The target was the phage head-tail joining protein from Gammaproteobacteria.

Target sequence: MAYTKDDIDTLDEAIVSGELTVKINGREITYRSIDELLRVRRHVCRIIAKQHGIKSNPLSGIVTRLDRGIR

Starting nanobody, numbered sequentially like the target: DVQLVESGGGLVQPGGSLRLSCAASGRTSSLIIEGWFRQAPGKEREFIGAIILVSGRTYYALSEKGRFTISRDNSKNTLYLQMNSLRPEDTAVYYCAATTGGGMYDEESYQYWGQGTLVTVSS

Structure prediction before any mutation:
Amino acid sequence: MAYTKDDIDTLDEAIVSGELTVKINGREITYRSIDELLRVRRHVCRIIAKQHGIKSNPLSGIVTRLDRGIR
Amino acid sequence: DVQLVESGGGLVQPGGSLRLSCAASGRTSSLIIEGWFRQAPGKEREFIGAIILVSGRTYYALSEKGRFTISRDNSKNTLYLQMNSLRPEDTAVYYCAATTGGGMYDEESYQYWGQGTLVTVSS
């Protein structure tokens, strides 16, 4: 699953509106509470940070991609 | 179980600046949004702007023309409203408010309110 900064923006807009139904990573999800939404927000931030760490231009080679068996 | 105390109000000339503070105490770890409202004489209370605590992201009422800036000092649990280029129509009682839920723009979403601080803009 790949998340984007747009997904963080979507979660922040849900906090602003008080609406617990959001479209994240192409799926519509209804959270049970604001606390659950915040927990998901924290998780999405962590995944985006990992994606950013492996995201590079295509010319930088395979080491910058998530590859099975390297570590 | 959350107490909010505003300070920094007073008399200021048109064109002047003023910084309001809102100190939060008590069980503040459950707060999600902190915001500023104001109520001019004879008018309904209106939203100025607010901050999402987890992100630090700020939002402002559309009628605000970039003269007001919200910031927060997390080490002091204090919310600020910097007001610049003040006009007589900014005369109002300014309130800080906080909620443990979502819903930023409607005052009904806020559970905790300060007593207010008066700002008078007059020549």
């Amino acid at each position: 699953m790949a998340y984007t900064k747009d997904d963080i923006d979507t979660l922040d807009e849900a906090i602003v509106s008080g609406e617990l139904t959001v479209k994240i990573n192409g799926r519509e999800i209804t959270y049970r509470s604001i606390d659950e939404l915040l927990r998901v927000r924290r998780h999405v931030c962590r995944i985006i940070a990992k994606q950013h760490g492996i995201k590079s231009n295509p010319l930088s080679g395979i080491v910058t991609r998530l590859d099975r068996g390297i570590r | 179980d959350v107490q909010l105390v505003e300070s920094g109000g007073g008399l200021v000339q048109p064109g002047g600046s003023l910084r309001l503070s809102c100190a939060a105490s008590g069980r503040t770890s459950s707060l999600i949004i902190e915001g500023w409202f104001r109520q001019a004489p004879g008018k309904e209370r209106e939203f100025i702007g607010a901050i999402i605590l987890v992100s630090g992201r700020t939002y402002y009422a559309l009628s605000e023309k970039g003269r007001f800036t919200i910031s927060r000092d997390n080490s002091k649990n204090t919310l600020y409203l910097q007001m610049n280029s003040l006009r007589p129509e900014d005369t109002a009682v300014y309130y800080c408010a906080a909620t443990t839920g979502g819903g930023m723009y409607d005052e009904e979403s806020y559970q905790y309110w300060g007593q207010g601080t008066l700002v008078t803009v007059s020549s």

All structures and effects on binding were computational predictions, not measurements.

## Round 1

Tyr105→Phe removed the hydroxyl from a binder CDR3 residue that rested against target Val16. Engineered into the starting design, it was predicted to loosen binding and was dropped. The variant could not be placed reliably on the target, so no contacts explained the loss, although the position may prefer a polar tip.

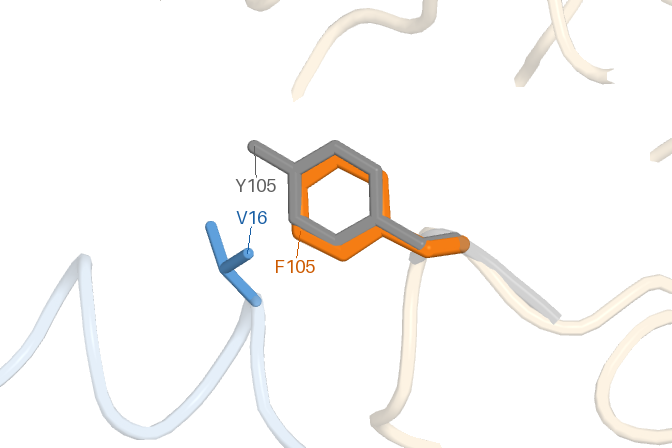
Tyr105→Phe overlaid on the earlier pose near target Val16, with the old side chain gray, the new one orange and target residues blue. The close-ups each come from a single predicted structure, whose polar contacts are dashed; the description keeps to bonds found in a majority of the models.

## Round 2

Ile52→Leu altered a binder CDR2 residue that touched target Asp12, Ile15 and Val16. So edited, the binder was predicted to bind far more strongly, and it became the incumbent. Leu52 kept only the Asp12 contact, while binder Ile33 lost target Ile15 and binder Arg57 lost its packing and salt bridge with Asp12. These losses did not explain the gain, but moving the side-chain branch away from the backbone may have eased the fit against the helix.

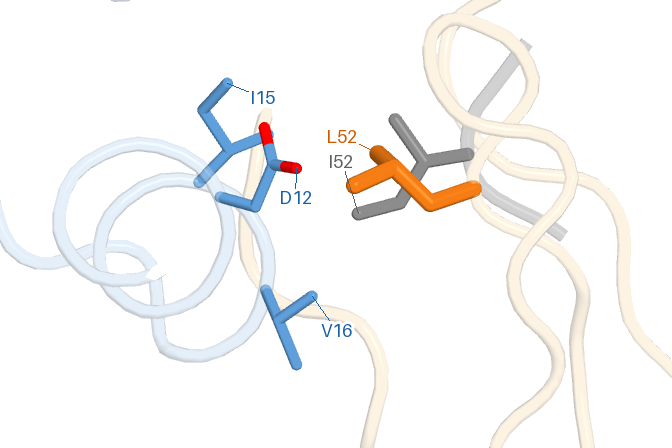
Ile52→Leu with target Asp12, Ile15 and Val16.

## Round 3

Tyr59→Trp enlarged a binder CDR2 ring that lay against target Val16. With it, the binder was expected to bind about as tightly, and the incumbent stayed. Trp59 still met Val16, as Leu52 now did. Binder Arg57 gained a salt bridge to target Glu13, but binder Ile32 lost target Ile34, so the changes may have offset one another.

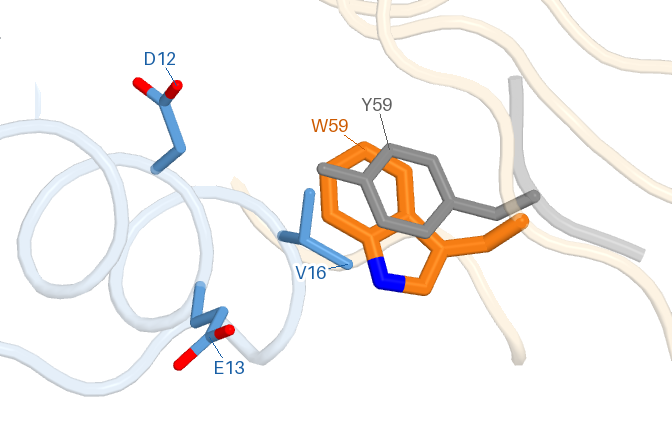
Tyr59→Trp with target Asp12, Glu13 and Val16.

## Round 4

Ile32→Val + Asp106→Arg shortened a binder CDR1 residue touching target Ile34 and Leu38 and reversed a CDR3 charge that had no stable partner on the target. The modelled variant engaged the target more strongly than the incumbent did, and both substitutions were carried forward. Val32 retained only Ile34, and Arg106 made no lasting contact. Either a better fit or long-range electrostatics could have helped, as neither substitution was tested alone.

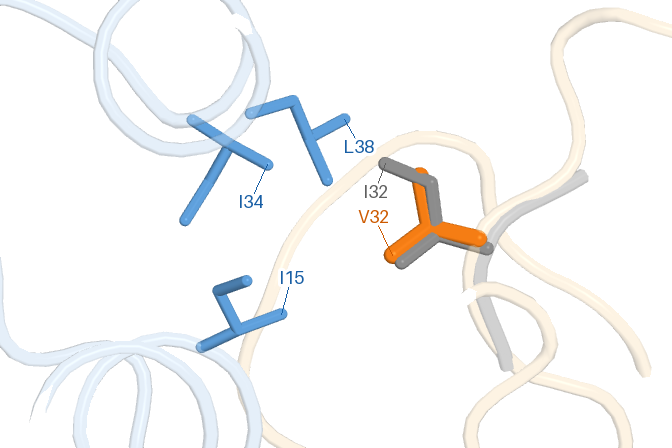
Ile32→Val with target Ile15, Ile34 and Leu38.

## Round 5

Val54→Trp was evaluated at a binder CDR2 position nestled against target Leu38 and Arg41. This binder was predicted to bind more weakly than the incumbent and was set aside. Trp54 kept Arg41 but lost Leu38, which binder Val32 picked up, while binder Arg57 and Tyr59 gained polar contacts with target Glu13. The indole was probably too bulky for the site valine had occupied.

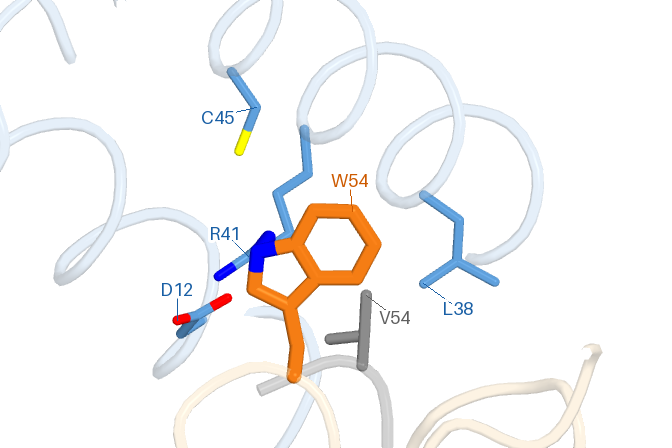
Val54→Trp with target Asp12, Leu38, Arg41 and Cys45.

## Round 6

Tyr59→Phe took the hydroxyl off the binder ring contacting target Val16. The computed verdict on binding was unfavorable, and tyrosine stayed. Phe59 still touched Val16, and binder Arg57 gained a salt bridge to target Glu13. The contacts did not explain the decline, but a hydrogen-bonding group, which tyrosine and tryptophan share, may matter here.

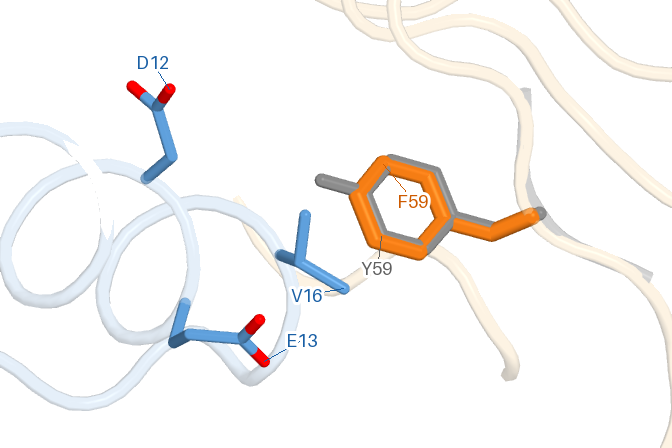
Tyr59→Phe with target Asp12, Glu13 and Val16.

## Round 7

Val54→Trp + Ser55→Lys changed the binder valine contacting target Leu38 and Arg41 and a serine that grazed Asp12 and Arg41. Built into the incumbent, the pair was predicted to loosen binding and was not kept. The pose shifted: Trp54 met target Asp12, Ile15, Leu38 and Arg41, Lys55 formed salt bridges with Asp9 and Asp12, and binder Leu52 reached Val16. Accommodating the indole may have cost more than these contacts returned.

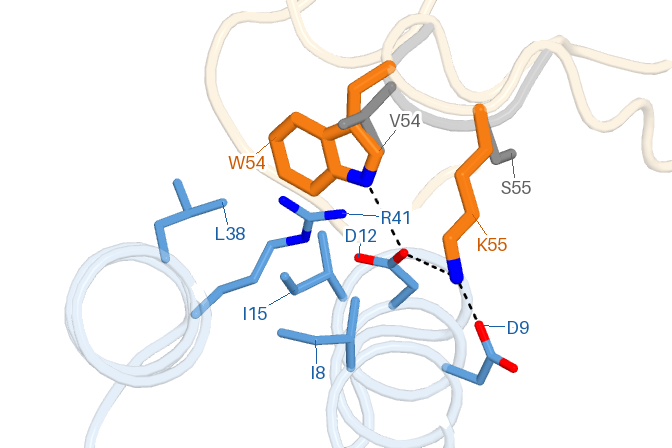
Val54→Trp + Ser55→Lys, with the old binder overlaid on the new pose, near target Asp9, Asp12, Ile15, Leu38 and Arg41.

## Round 8

Ser55→Lys + Tyr59→Asn replaced the binder serine skirting target Asp12 and Arg41 and the ring covering Val16. Edited this way, the binder was predicted to bind far less strongly and was rejected. No dependable pose emerged. Loss of the aromatic cover on Val16 was a plausible cause, though the lysine could have contributed.

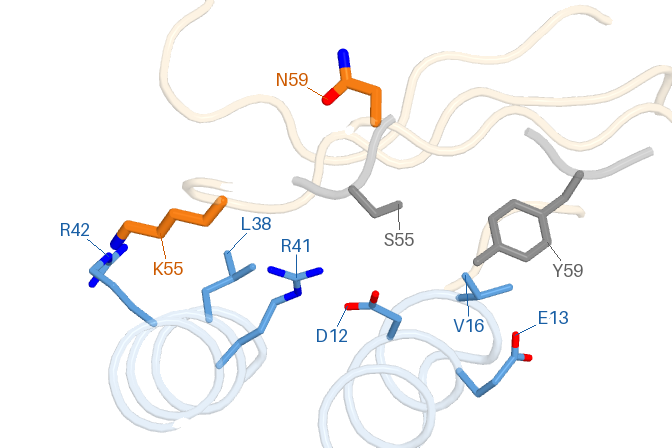
Ser55→Lys + Tyr59→Asn overlaid on the earlier pose near target Asp12, Glu13, Val16 and Arg41.

## Round 9

Thr100→Arg put a long, charged side chain at a binder CDR3 position that only brushed target Ile34. With it, the binder was expected to bind about as tightly, leaving the incumbent in place. Arg100 was equally peripheral, suggesting that its charge faced solvent.

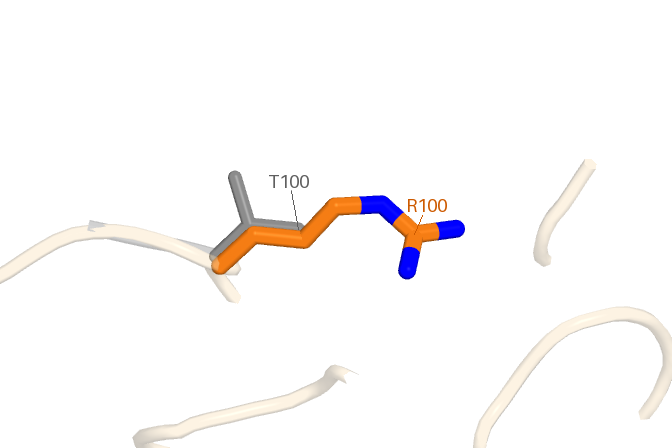
Thr100→Arg, with no target residue near enough to draw.

## Round 10

Val54→Tyr + Ser55→Tyr placed rings where the binder had leaned on target Leu38 and Arg41 and lightly touched Asp12. The variant was predicted to engage the target far less strongly than the incumbent and was discarded. Its placement was uncertain. Crowding at position 54 would fit the tryptophan results, but neither tyrosine was tested alone.

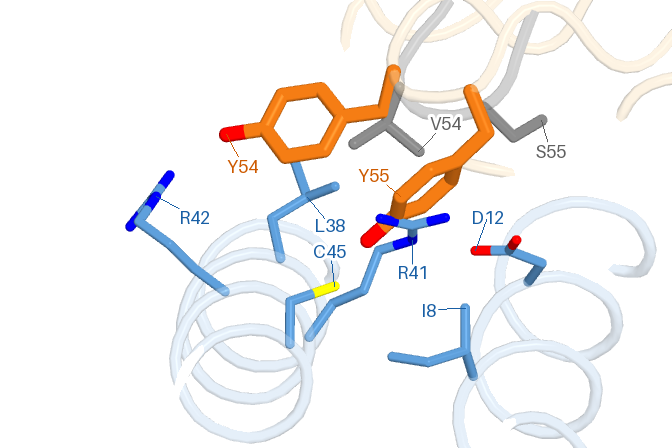
Val54→Tyr + Ser55→Tyr overlaid on the earlier pose near target Asp12, Leu38, Arg41 and Arg42.

## Round 11

Arg57→Lys was evaluated at a binder CDR2 position in marginal contact with target Asp9. Predicted binding roughly matched that of the incumbent, which was retained. Lys57 found no steady partner, suggesting that arginine's guanidinium group offered little beyond the positive charge both residues carry.

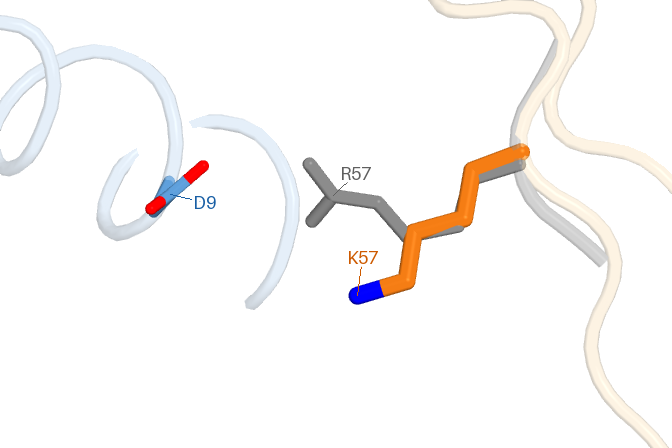
Arg57→Lys with target Asp9.

## Round 12

Tyr105→Arg exchanged the binder ring beside target Val16 for a flexible, charged chain. The computed binding verdict was neutral, and the incumbent stood. Arg105 made no persistent target contact, so this packing appeared dispensable. Given the phenylalanine result, polarity may have mattered more than the ring.

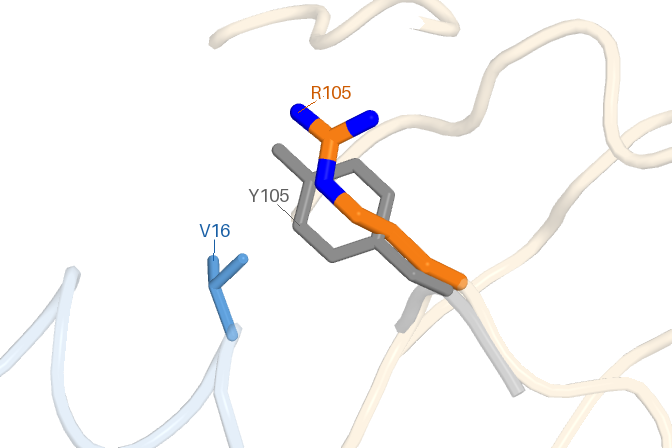
Tyr105→Arg with target Val16.

## Round 13

Gly101→Asn added a side chain where the binder's CDR3 skimmed target Ile34. Introduced into the incumbent, it was predicted to preserve binding, and it was not adopted. Asn101 touched Ile34 just as lightly, and probably had room at the edge of the interface.

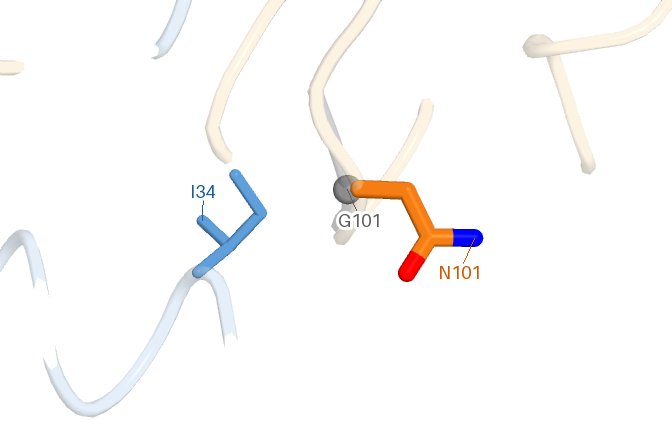
Gly101→Asn with target Ile34.

## Round 14

Gly102→Ser changed a binder CDR3 glycine in glancing contact with target Ile15, Gly18 and Ile34. After this substitution, the binder was predicted to bind less strongly, so glycine remained. Ser102 pressed against Ile15, and binder Gly103 lost its backbone hydrogen bond to target Val16. Even a small side chain seemed to displace the loop.

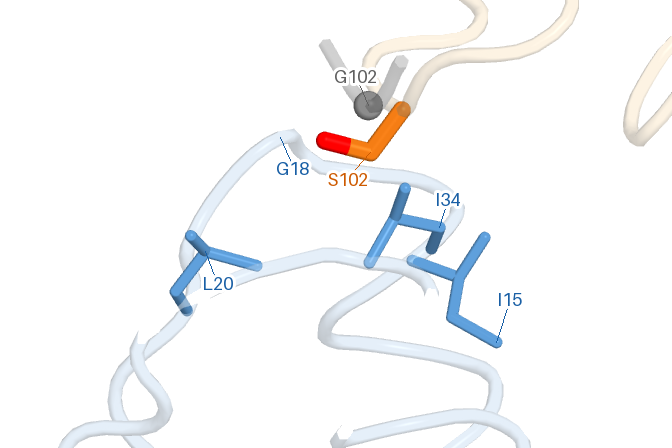
Gly102→Ser with target Ile15, Gly18, Leu20 and Ile34.

## Round 15

Leu52→Arg introduced a charge at the binder leucine that, in the incumbent, sat against target Asp12 and Ile15. With it, the binder was expected to bind far less tightly, and leucine was kept. No reliable pose was obtained. Despite the nearby aspartate, the site probably required a compact, nonpolar side chain.

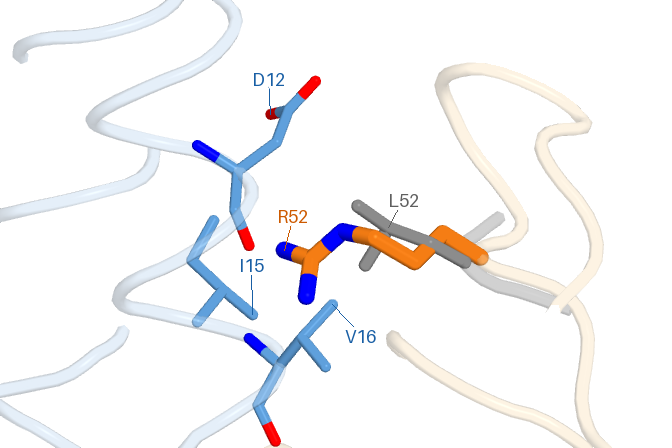
Leu52→Arg overlaid on the earlier pose near target Asp12, Ile15 and Val16.

## Round 16

Met104→Leu altered a binder CDR3 residue that held target Val16 through packing and a backbone hydrogen bond. The modelled variant engaged the target about as strongly as the incumbent and did not replace it. Leu104 kept both interactions, consistent with a backbone bond that either hydrophobic residue could support.

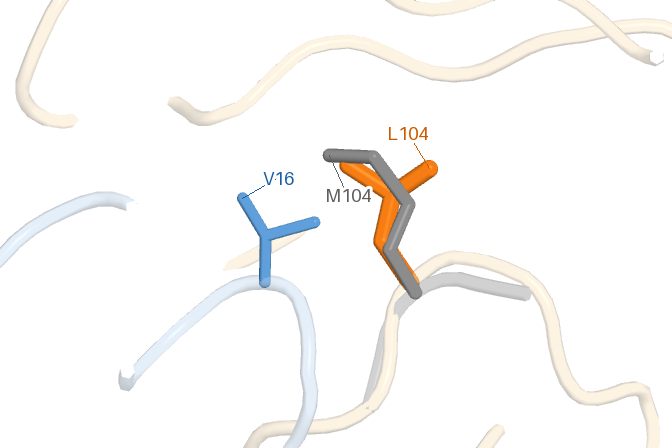
Met104→Leu with target Val16.

## Round 17

Gly102→Glu was evaluated where the binder loop passed close to target Ile15, Gly18 and Ile34. This binder was predicted to bind far more weakly than the incumbent and was dropped. Glu102 lay against Ile15 and Gly18, and binder Gly103 again lost its backbone bond to target Val16. Greater bulk and a poorly solvated charge likely compounded the problem seen with serine.

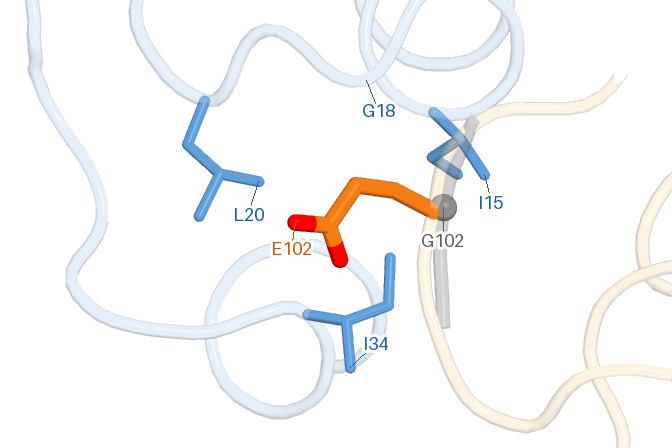
Gly102→Glu with target Ile15, Gly18, Leu20 and Ile34.

## Round 18

Ile33→Arg + Tyr105→Arg replaced a binder CDR1 residue grazing target Ile15 and the ring resting on Val16. The computed binding verdict was strongly unfavorable, and the pair was rejected. The variant could not be positioned with confidence. Because Tyr105→Arg alone had been neutral, Arg33 was the likelier cause, perhaps by bringing a charge against nonpolar Ile15.

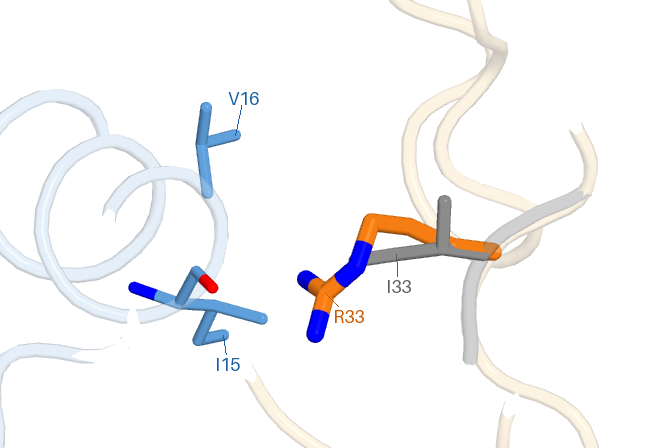
Ile33→Arg overlaid on the earlier pose near target Ile15 and Val16.

## Final design and target preferences

The best design carried Ile32→Val + Ile52→Leu + Asp106→Arg. It was predicted to bind far more strongly than the start, with moderate confidence in the modelled interface.

Final sequence: DVQLVESGGGLVQPGGSLRLSCAASGRTSSLVIEGWFRQAPGKEREFIGAILLVSGRTYYALSEKGRFTISRDNSKNTLYLQMNSLRPEDTAVYYCAATTGGGMYREESYQYWGQGTLVTVSS

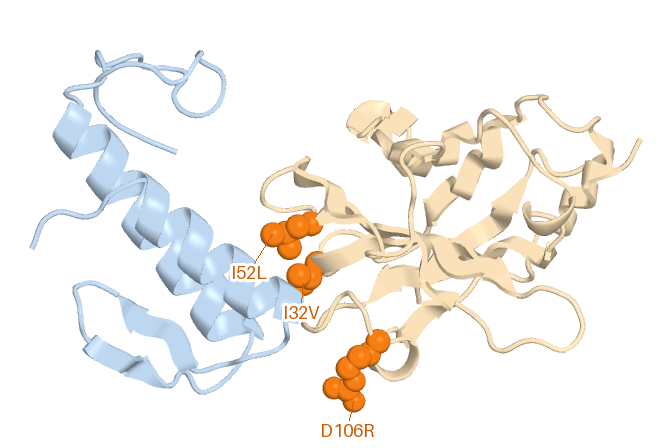
The final complex, with the target pale blue, the binder pale orange and side chains that differ from the start as orange spheres.

The predictions favored compact, nonpolar binder side chains against the target's helices: Leu52 on Asp12 and Ile15, Val54 on Leu38 and Arg41, and Val32 on Ile34, although Val32 was assessed only together with Arg106. They also favored backbone hydrogen bonds from binder Gly103 to target Ile15 and Val16 and from binder residue 104 to Val16, supported by glycine at 102. Around target Val16, the preferred binder residues were tyrosine or tryptophan at 59, methionine or leucine at 104, and a polar-tipped tyrosine or arginine at 105. Binder positions 57, 100 and 101 tolerated the substitutions tried, without benefit.

The predictions disfavored large rings at binder position 54, a side chain at 102, phenylalanine at 59 or 105, and arginine at 52 and probably at 33.